A methionine sits on a target helix, near a patch of leucines edged by charged side chains. It belongs to a DUF5615 domain-containing protein from Solibacteraceae, the target for an 89-residue helical minibinder. All structures and binding effects described here are computed, and none has been measured.

Target sequence, possibly one domain of the protein: MRRVLIDECINPRLAALLRLSMPDFSVETVRELGWTGEKDHVLVYRIRGRFEVFLTIDKGFEFEHDIENLPFGIVVLKTLNNQMSSYERLLADLVQQIECVCPGLVVHVTDPKC

Starting binder: QRESRIIAVIAEFGEDFEDDEDLRELIRKVRDYERDGEVSAAEVIRVLMELLEETEEGDEDRRSFLQIVLWVLLRQKDFSEAYEEIMRQ

This is the structural model for those sequences.
């Protein structure tokens, strides 16, 4: 079972859609785990060995020196806004990338209207 | 007790459409499907497709909501099978 952590800045409505869209995955949020406001190095430590995928909007995360050595994959999401039309354009690609990303890789899911 | 995952998510997005009786009826049909089985997956899909057909091109929010609902439902076996049967007609 693939385990996914959703960053605190991801809209809760989108997180709920993702959980429903991937019923065979374990989907948790930073907010639900009580990890809100943690520094990146603490978050990386907590993700290791517990999650295979980290979904974030934080582009700074992908500039870490050791991304290729992380035991999880990173999906970086860029939405135009939090409206339904933005989610409709992105949801299928977002789910596909979360399902497929490999450890040490960063993939980007960007709204084509950005 | 956990009620329903599908209806909980769809109803939350449906809060933006409180004045839209047709969308409220769709949400009620999804609830009835999950809770009682009184509404079939095929009935939900037919209503959803009819609403999509009736949605004006300029009503992007309504169209996007319906497309998201369709996509999420098609991730579920009962709905994907119902959709395939309907499209075979």
């Amino acid at each position: 079972m693939r385990r996914v952590l959703i960053d605190e800045c991801i809209n809760p409505r989108l997180a709920a859609l993702l959980r429903l869209s991937m019923p065979d995955f374990s989907v948790e949020t930073v907010r639900e785990l009580g990890w809100t406001g943690e520094k990146d190095h603490v978050l990386v430590y907590r993700i290791r060995g517990r999650f295979e995928v980290f979904l974030t909007i934080d582009k700074g995360f992908e500039f870490e020196h050791d991304i290729e050595n992380l035991p999880f994959g990173i999906v970086v999401l860029k939405t135009l806004n939090n409206q339904m039309s933005s989610y409709e354009r992105l949801l299928a690609d977002l789910v596909q990338q979360i399902e497929c990303v490999c450890p040490g890789l960063v993939v980007h899911v960007t709204d084509p209207k950005c | 007790q956990r009620e329903s995952r599908i209806i909980a998510v769809i109803a939350e997005f449906g809060e933006d459409f409180e004045d839209d009786e047709d969308l409220r009826e769709l949400i009620r049909k999804v609830r009835d499907y999950e809770r009682d089985g009184e509404v079939s997956a095929a009935e939900v899909i037919r209503v959803l497709m009819e609403l999509l057909e009736e949605t004006e091109e300029g009503d992007e929010d309504r169209r996007s909501f319906l497309q998201i609902v369709l996509w999420v439902l098609l991730r579920q076996k009962d709905f994907s099978e119902a959709y395939e049967e309907i499209m075979r007609q």

The binder meets the site mainly through helices 1 and 4. Each candidate is made from the running best, initially the starting binder, and compared with it. Replaced residues always belong to the binder, and the residues they touch belong to the target.

## Candidate 1

Glu21, in helix 2, has no lasting contact with the target. What does Glu21 to Ala do?

Prediction: Predicted affinity is about the same. Alanine makes no steady contact either, so the interface probably has little use for this side chain. The starting binder stays.

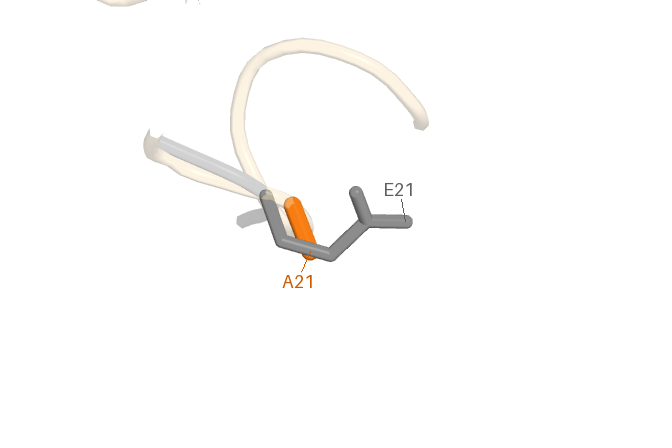
Glu21 to Ala, with no target residue near enough to draw; close-ups show old side chains in gray, new ones in orange and target residues in blue. The close-ups each come from a single predicted structure, whose polar contacts are dashed; some don't hold up in repeat predictions, and the text doesn't count them.

## Candidate 2

In helix 1, Ile6 rests on target Leu20, and Val9 on Ala16, Leu17 and Leu20. What follows from Ile6 to Ser with Val9 to Tyr?

Prediction: The candidate is predicted to bind far worse and is dropped. It has no reliable placement on the target. Serine may give up nonpolar contact while tyrosine crowds a small space, but their effects cannot be separated.

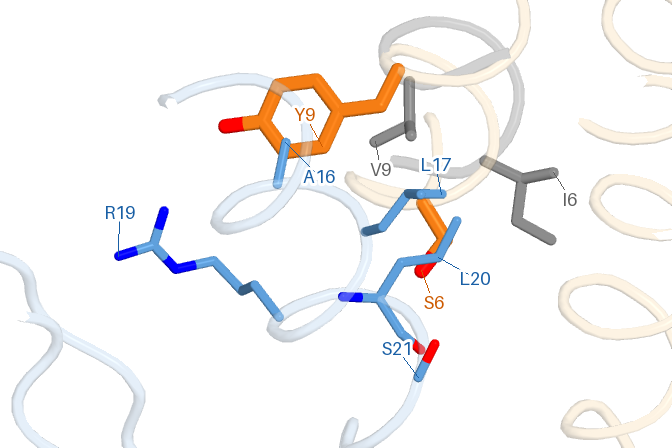
Ile6 to Ser and Val9 to Tyr, laid onto the earlier pose beside target Ala16, Leu17 and Leu20.

## Candidate 3

In helix 4, Asp61 has no steady partner, while Ser64 touches target Met84, Ser85 and Glu88, hydrogen bonding to the last. Gln76, in the following loop, grazes Leu20. How do Asp61 to Glu, Ser64 to Ala and Gln76 to Arg fare together?

Prediction: The modelled interaction gets much stronger, making this the running best. Glu61 touches Gln83 and hydrogen bonds to the backbone of Met84 and Ser85 and to the Ser85 side chain. Its extra carbon plausibly lets the carboxylate reach backbone NH groups at the start of a target helix. Ala64 keeps the packing without the hydrogen bond, Arg76 bonds to the Leu20 backbone, and binder Ser4 now meets target Arg19. No one replacement can claim the gain.

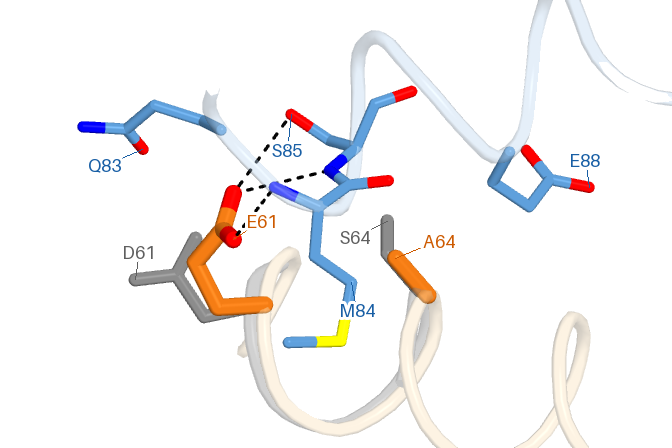
Ser64 to Ala and Asp61 to Glu, with target Gln83, Met84, Ser85 and Glu88.

## Candidate 4

Trp71, in helix 4, lies against target Ser21, Leu91, Ala92 and Val95. What happens with Trp71 to Phe?

Prediction: Predicted affinity is higher, and Phe71 is carried forward. It touches the same residues, so the smaller ring may simply fit this mostly nonpolar patch more comfortably. Binder Arg76 gains contact with Pro23, although Glu12 loses a backbone hydrogen bond to Arg13 and Ile68 loses contact with Tyr87.

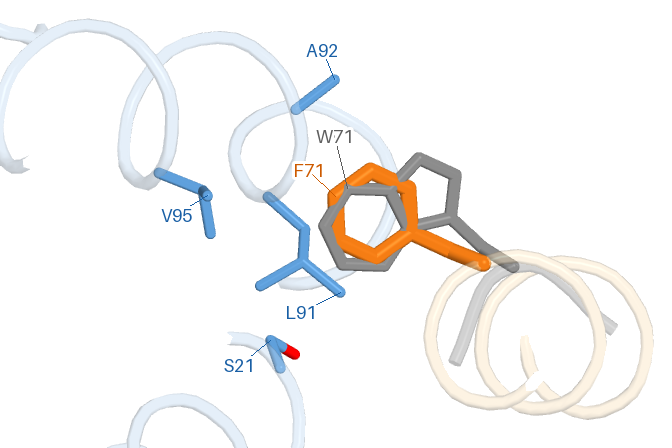
Trp71 to Phe, with target Ser21, Leu91, Ala92 and Val95.

## Candidate 5

Neither Ala8 in helix 1 nor Asp78 in helix 5 steadily touches the target. What comes of Ala8 to Asp with Asp78 to Leu?

Prediction: The pair is favored by the calculation and joins the running best. Neither new residue makes a lasting contact, so the contacts leave the gain unexplained.

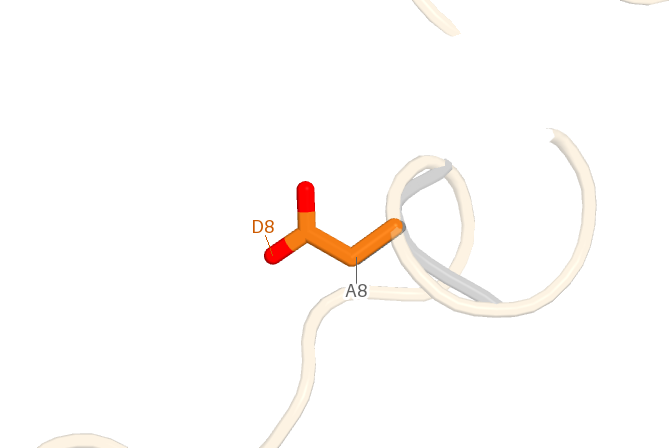
Ala8 to Asp, with no target residue close enough to draw.

## Candidate 6

Phe13, in helix 1, touches target Arg13, Leu17, Met84 and Tyr87, while loop residue Asp16 brushes Arg13 and Met84. What about Phe13 to Val with Asp16 to Glu?

Prediction: The candidate comes out about level in the prediction and is not kept. Val13 retains Leu17 and Met84, and Glu16 remains marginal. Binder Ile68 regains Tyr87 while binder Phe17 loses Met84. The ring at position 13 appears dispensable.

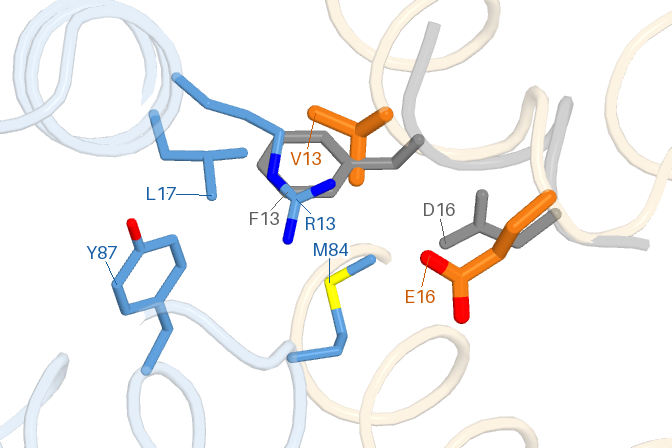
Phe13 to Val and Asp16 to Glu, with target Arg13, Leu17, Met84 and Tyr87.

## Candidate 7

In helix 1, Glu12 grazes target Arg13 and Phe13 covers the patch around Leu17. In the loops, Phe17 touches Met84, and Arg76 meets the Leu20 backbone and Pro23. How do Glu12 to Tyr, Phe13 to Ala, Phe17 to Tyr and Arg76 to Met fare?

Prediction: This combination is predicted to bind worse and is set aside. Tyr12 gains Pro12 and Arg13, and binder Glu15 forms a salt bridge with Arg13. However, Ala13 keeps only Leu17, Tyr17 hardly reaches Met84, and Met76 rests on Leu20 without a hydrogen bond. The losses may outweigh the additions.

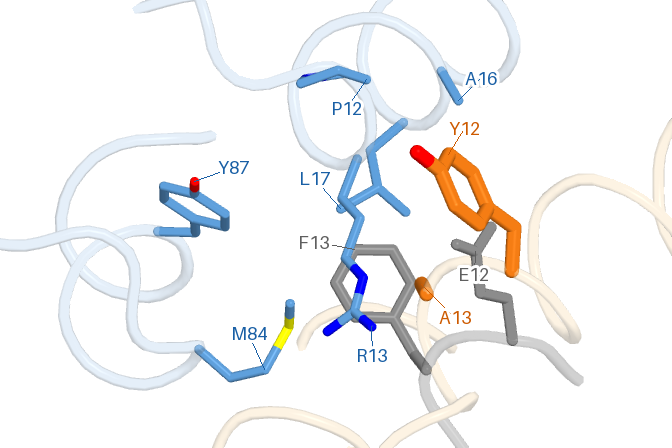
Phe13 to Ala and Glu12 to Tyr, with target Pro12, Arg13, Leu17, Met84 and Tyr87.

## Candidate 8

Loop residue Arg5 and Ile6 in helix 1 only skim target Leu20, while Glu61 hydrogen bonds to Met84 and Ser85. What results from Arg5 to Phe, Ile6 to Val and Glu61 to Met?

Prediction: Predicted affinity is lower, so none is kept. Phe5 and Val6 still only skim Leu20. Met61 touches Met84 but cannot reproduce the carboxylate's hydrogen bonds, the likeliest cost.

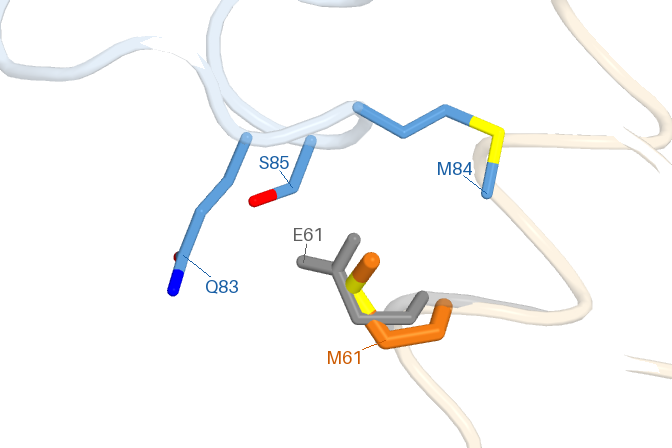
Glu61 to Met, with target Gln83, Met84 and Ser85.

## Candidate 9

Gln67, in helix 4, lies against target Glu88. What does Gln67 to Lys do?

Prediction: The modelled interaction is essentially unchanged, and Gln67 stays. Lysine touches Glu88 without forming a salt bridge. Nearby opposite charges need not pair, perhaps because water serves both well.

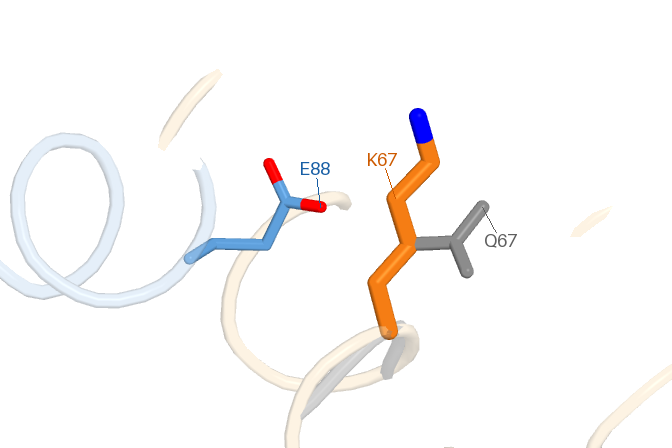
Gln67 to Lys, with target Glu88.

## Candidate 10

Phe13 contacts target Arg13, Leu17, Met84 and Tyr87, and Val72 in helix 4 touches Leu20. What follows from Phe13 to Gln with Val72 to Ile?

Prediction: The calculation has no clear preference, so the running best stands. Gln13 retains Arg13, Leu17 and Met84 and hydrogen bonds to the Arg13 backbone and side chain, possibly offsetting the lost ring. Ile72 still touches Leu20.

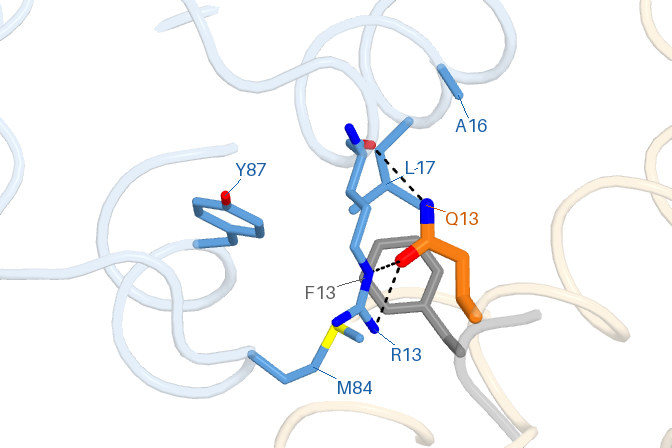
Phe13 to Gln, with target Arg13, Leu17, Met84 and Tyr87.

## Candidate 11

Arg75, in helix 4, hydrogen bonds to the target's Ser21 backbone and forms a salt bridge with Glu99. Glu61 bonds to Met84 and Ser85, and Phe13 lies by Leu17. What happens with Phe13 to Gln, Glu61 to Tyr and Arg75 to Trp?

Prediction: The candidate falls far behind in the prediction and is discarded. No trustworthy pose emerges. Since Gln13 is tolerated in candidate 10, suspicion falls on the bulky rings replacing charged contacts at both ends of helix 4.

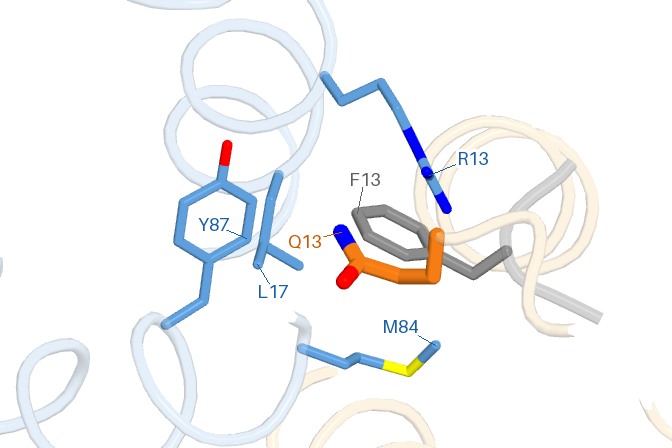
Phe13 to Gln, laid onto the earlier pose beside target Arg13, Leu17, Met84 and Tyr87.

## Candidate 12

Phe13 and Glu61 both reach target Met84, one through packing and the other through a backbone hydrogen bond. What about Phe13 to Asp with Glu61 to Asn?

Prediction: The pair is disfavored by the calculation and left behind. Neither new residue holds a contact, and binder Phe17 loses Met84. Aspartate probably suits the nonpolar patch poorly, while asparagine, like the original Asp61, may be too short.

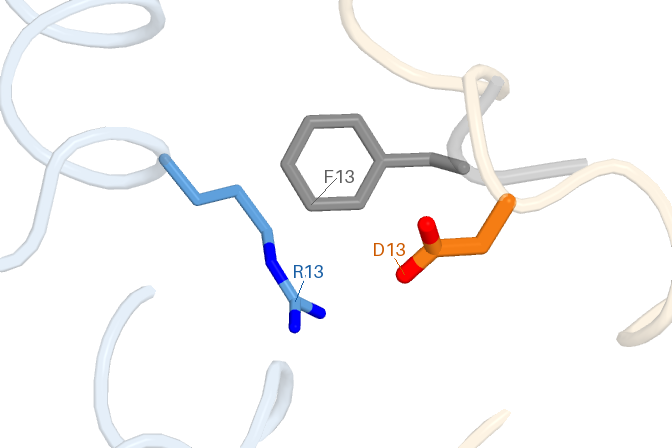
Phe13 to Asp, with the old binder laid onto the new pose beside target Arg13.

## Candidate 13

In helix 4, Ala64 touches target Met84, Ser85 and Glu88, Phe65 touches Met84, and Val72 touches Leu20. Loop residue Asp16 brushes Arg13 and Met84. How do Asp16 to Glu, Ala64 to Val, Phe65 to His and Val72 to Ser fare?

Prediction: Predicted affinity is far lower, and the set is dropped. The binder's placement is uncertain. Valine may crowd position 64, while histidine and serine make nonpolar contacts more polar. Glu16, tolerated earlier, is a less likely cause.

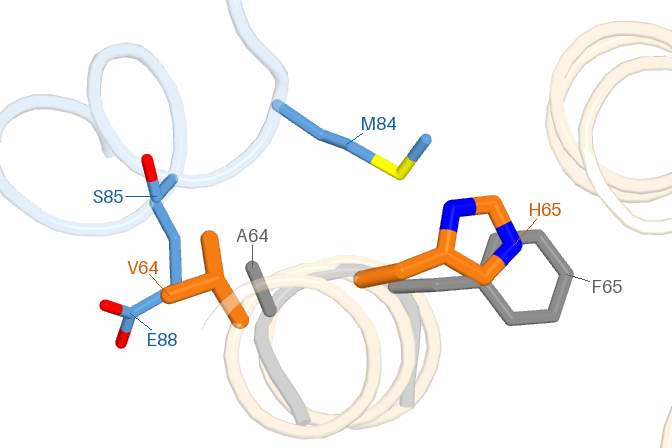
Ala64 to Val and Phe65 to His, laid onto the earlier pose beside target Met84, Ser85 and Glu88.

## Candidate 14

In helix 1, Ile6 grazes target Leu20 and Val9 touches Ala16 and Leu20. In helix 4, Glu60 touches Ser85 and pairs with Lys113, while Arg75 holds Ser21 and Glu99. What comes of Ile6 to Gly, Val9 to Leu, Glu60 to Lys and Arg75 to Gly?

Prediction: The modelled interaction gets much weaker, so nothing is kept. Gly6 stays marginal and Leu9 adds Leu17, but Lys60 puts a positive charge near Lys113. Gly75 loses its partners, and binder Val72 and Arg76 let go of Leu20. Repulsion, lost anchoring and the helix-loosening tendency of glycine could all contribute.

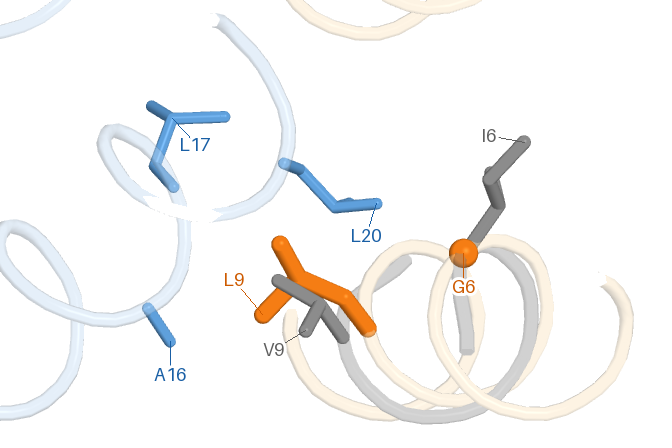
Val9 to Leu and Ile6 to Gly, with target Ala16, Leu17 and Leu20.

## Candidate 15

Arg76, just past helix 4, hydrogen bonds to the target's Leu20 backbone and touches Pro23. What does Arg76 to Ile do?

Prediction: It is predicted to bind worse, and Arg76 stays. Isoleucine makes no lasting contact, although binder Glu12 regains its bond to Arg13. This lone replacement suggests that arginine's reach and hydrogen bond matter here.

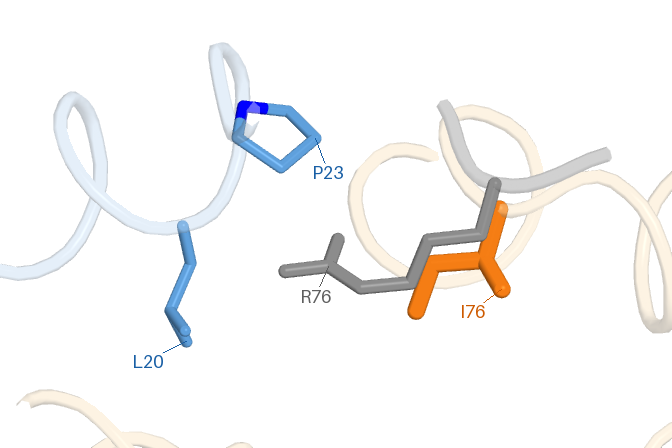
Arg76 to Ile, with target Leu20 and Pro23.

## Candidate 16

Loop residue Glu3 and Ile7 in helix 1 have no steady partners. Phe13 touches target Arg13, Leu17, Met84 and Tyr87, and Val72 touches Leu20. What results from Glu3 to Gly, Ile7 to Ala, Phe13 to Val and Val72 to Ile?

Prediction: The candidate comes out ahead in the prediction and becomes the running best. Gly3 and Ala7 make no steady contact, Val13 keeps all but Tyr87, and Ile72 adds Leu17. Binder Ile6 settles on Leu20 and Glu15 forms a salt bridge with Arg13, while Phe17 loses Met84. Val13 and Ile72 each appear in an earlier tie, so the gain may depend on the combination.

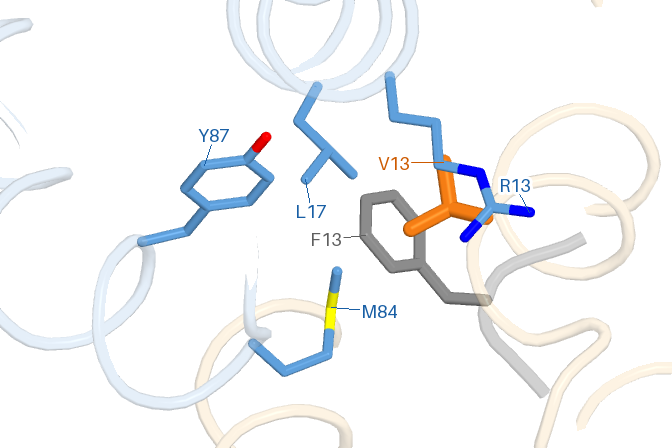
Phe13 to Val, with target Arg13, Leu17, Met84 and Tyr87.

## Candidate 17

Ile68, midway along helix 4, touches target Leu17, Met84, Tyr87, Glu88 and Leu91. Glu60 touches Ser85, and Glu12 grazes Arg13. What happens with Glu12 to Arg, Glu60 to Pro and Ile68 to Leu?

Prediction: The calculation strongly disfavors this candidate, and it is not kept. Arg12 remains marginal, Pro60 loses contact, and Leu68 retains only Glu88 and Leu91. Binder Val13 shifts from Arg13 and Met84 to Glu88. Leucine's different branching may fit poorly, though proline could also disturb the helix.

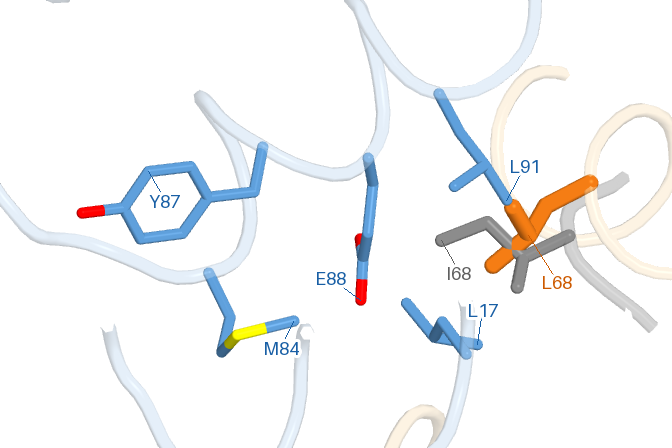
Ile68 to Leu, with target Leu17, Met84, Tyr87, Glu88 and Leu91.

## Candidate 18

Glu61 hydrogen bonds to target Met84 and Ser85, and Ile68 spans the patch from Leu17 to Leu91. What follows from Glu61 to Phe with Ile68 to Asn?

Prediction: The pair is predicted to bind far worse and is dropped. Phe61 merely touches Ser85. Asn68 bonds to the Glu88 backbone and touches Leu91, but loses Leu17, Met84 and Tyr87. Binder Glu60 pairs with Lys113 again, which apparently cannot offset the lost hydrogen bonds and central packing.

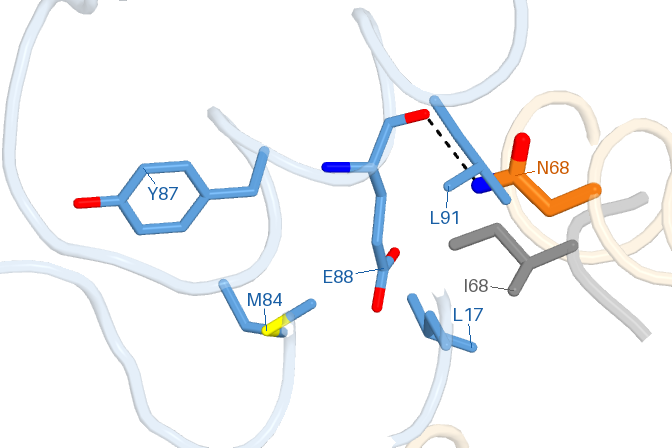
Ile68 to Asn, with target Leu17, Met84, Tyr87, Glu88 and Leu91.

## What this target wants

The overall best is candidate 16, which also carries the replacements from candidates 3, 4 and 5. It is predicted to bind far better than the start, with a confidently modelled interface.

Final binder: QRGSRIADVIAEVGEDFEDDEDLRELIRKVRDYERDGEVSAAEVIRVLMELLEETEEGDEERRAFLQIVLFILLRRKLFSEAYEEIMRQ

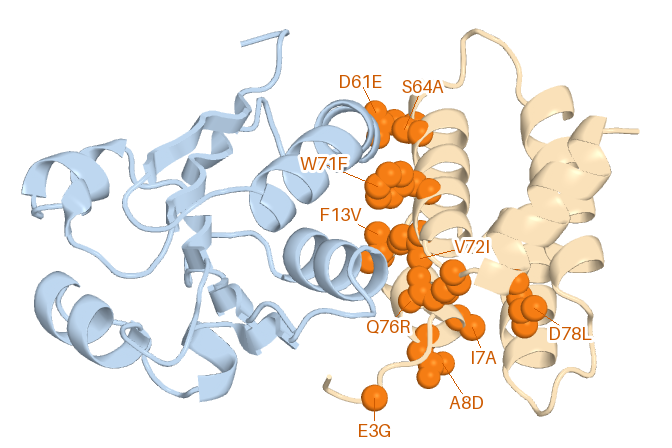
The whole final complex, with the target in pale blue, the binder in pale orange and side chains that differ from the start as orange spheres.

The predictions favor a nonpolar center over target Leu17, Leu20, Met84 and Leu91. Helix 4 supplies small Ala64, Phe65, branched Ile68 and Ile72, and Phe71, which is preferred to tryptophan. Helix 1 adds Ile6, Val9 and Val13, though position 13 also tolerates phenylalanine or glutamine.

Around that center, the predictions favor long, charged side chains with specific partners: Glu61 at target Met84 and Ser85, Arg75 at Ser21 and Glu99, and Arg76 at the Leu20 backbone. Binder Glu15 also pairs with target Arg13.

They disfavor designs that give up these polar contacts, put short polar residues in the center, add much bulk at position 9 or a branch at 64, or place lysine or proline at 60. Most of these warnings come from combined replacements, so they are less certain than the predicted preferences for Phe71 and Arg76, each tested alone.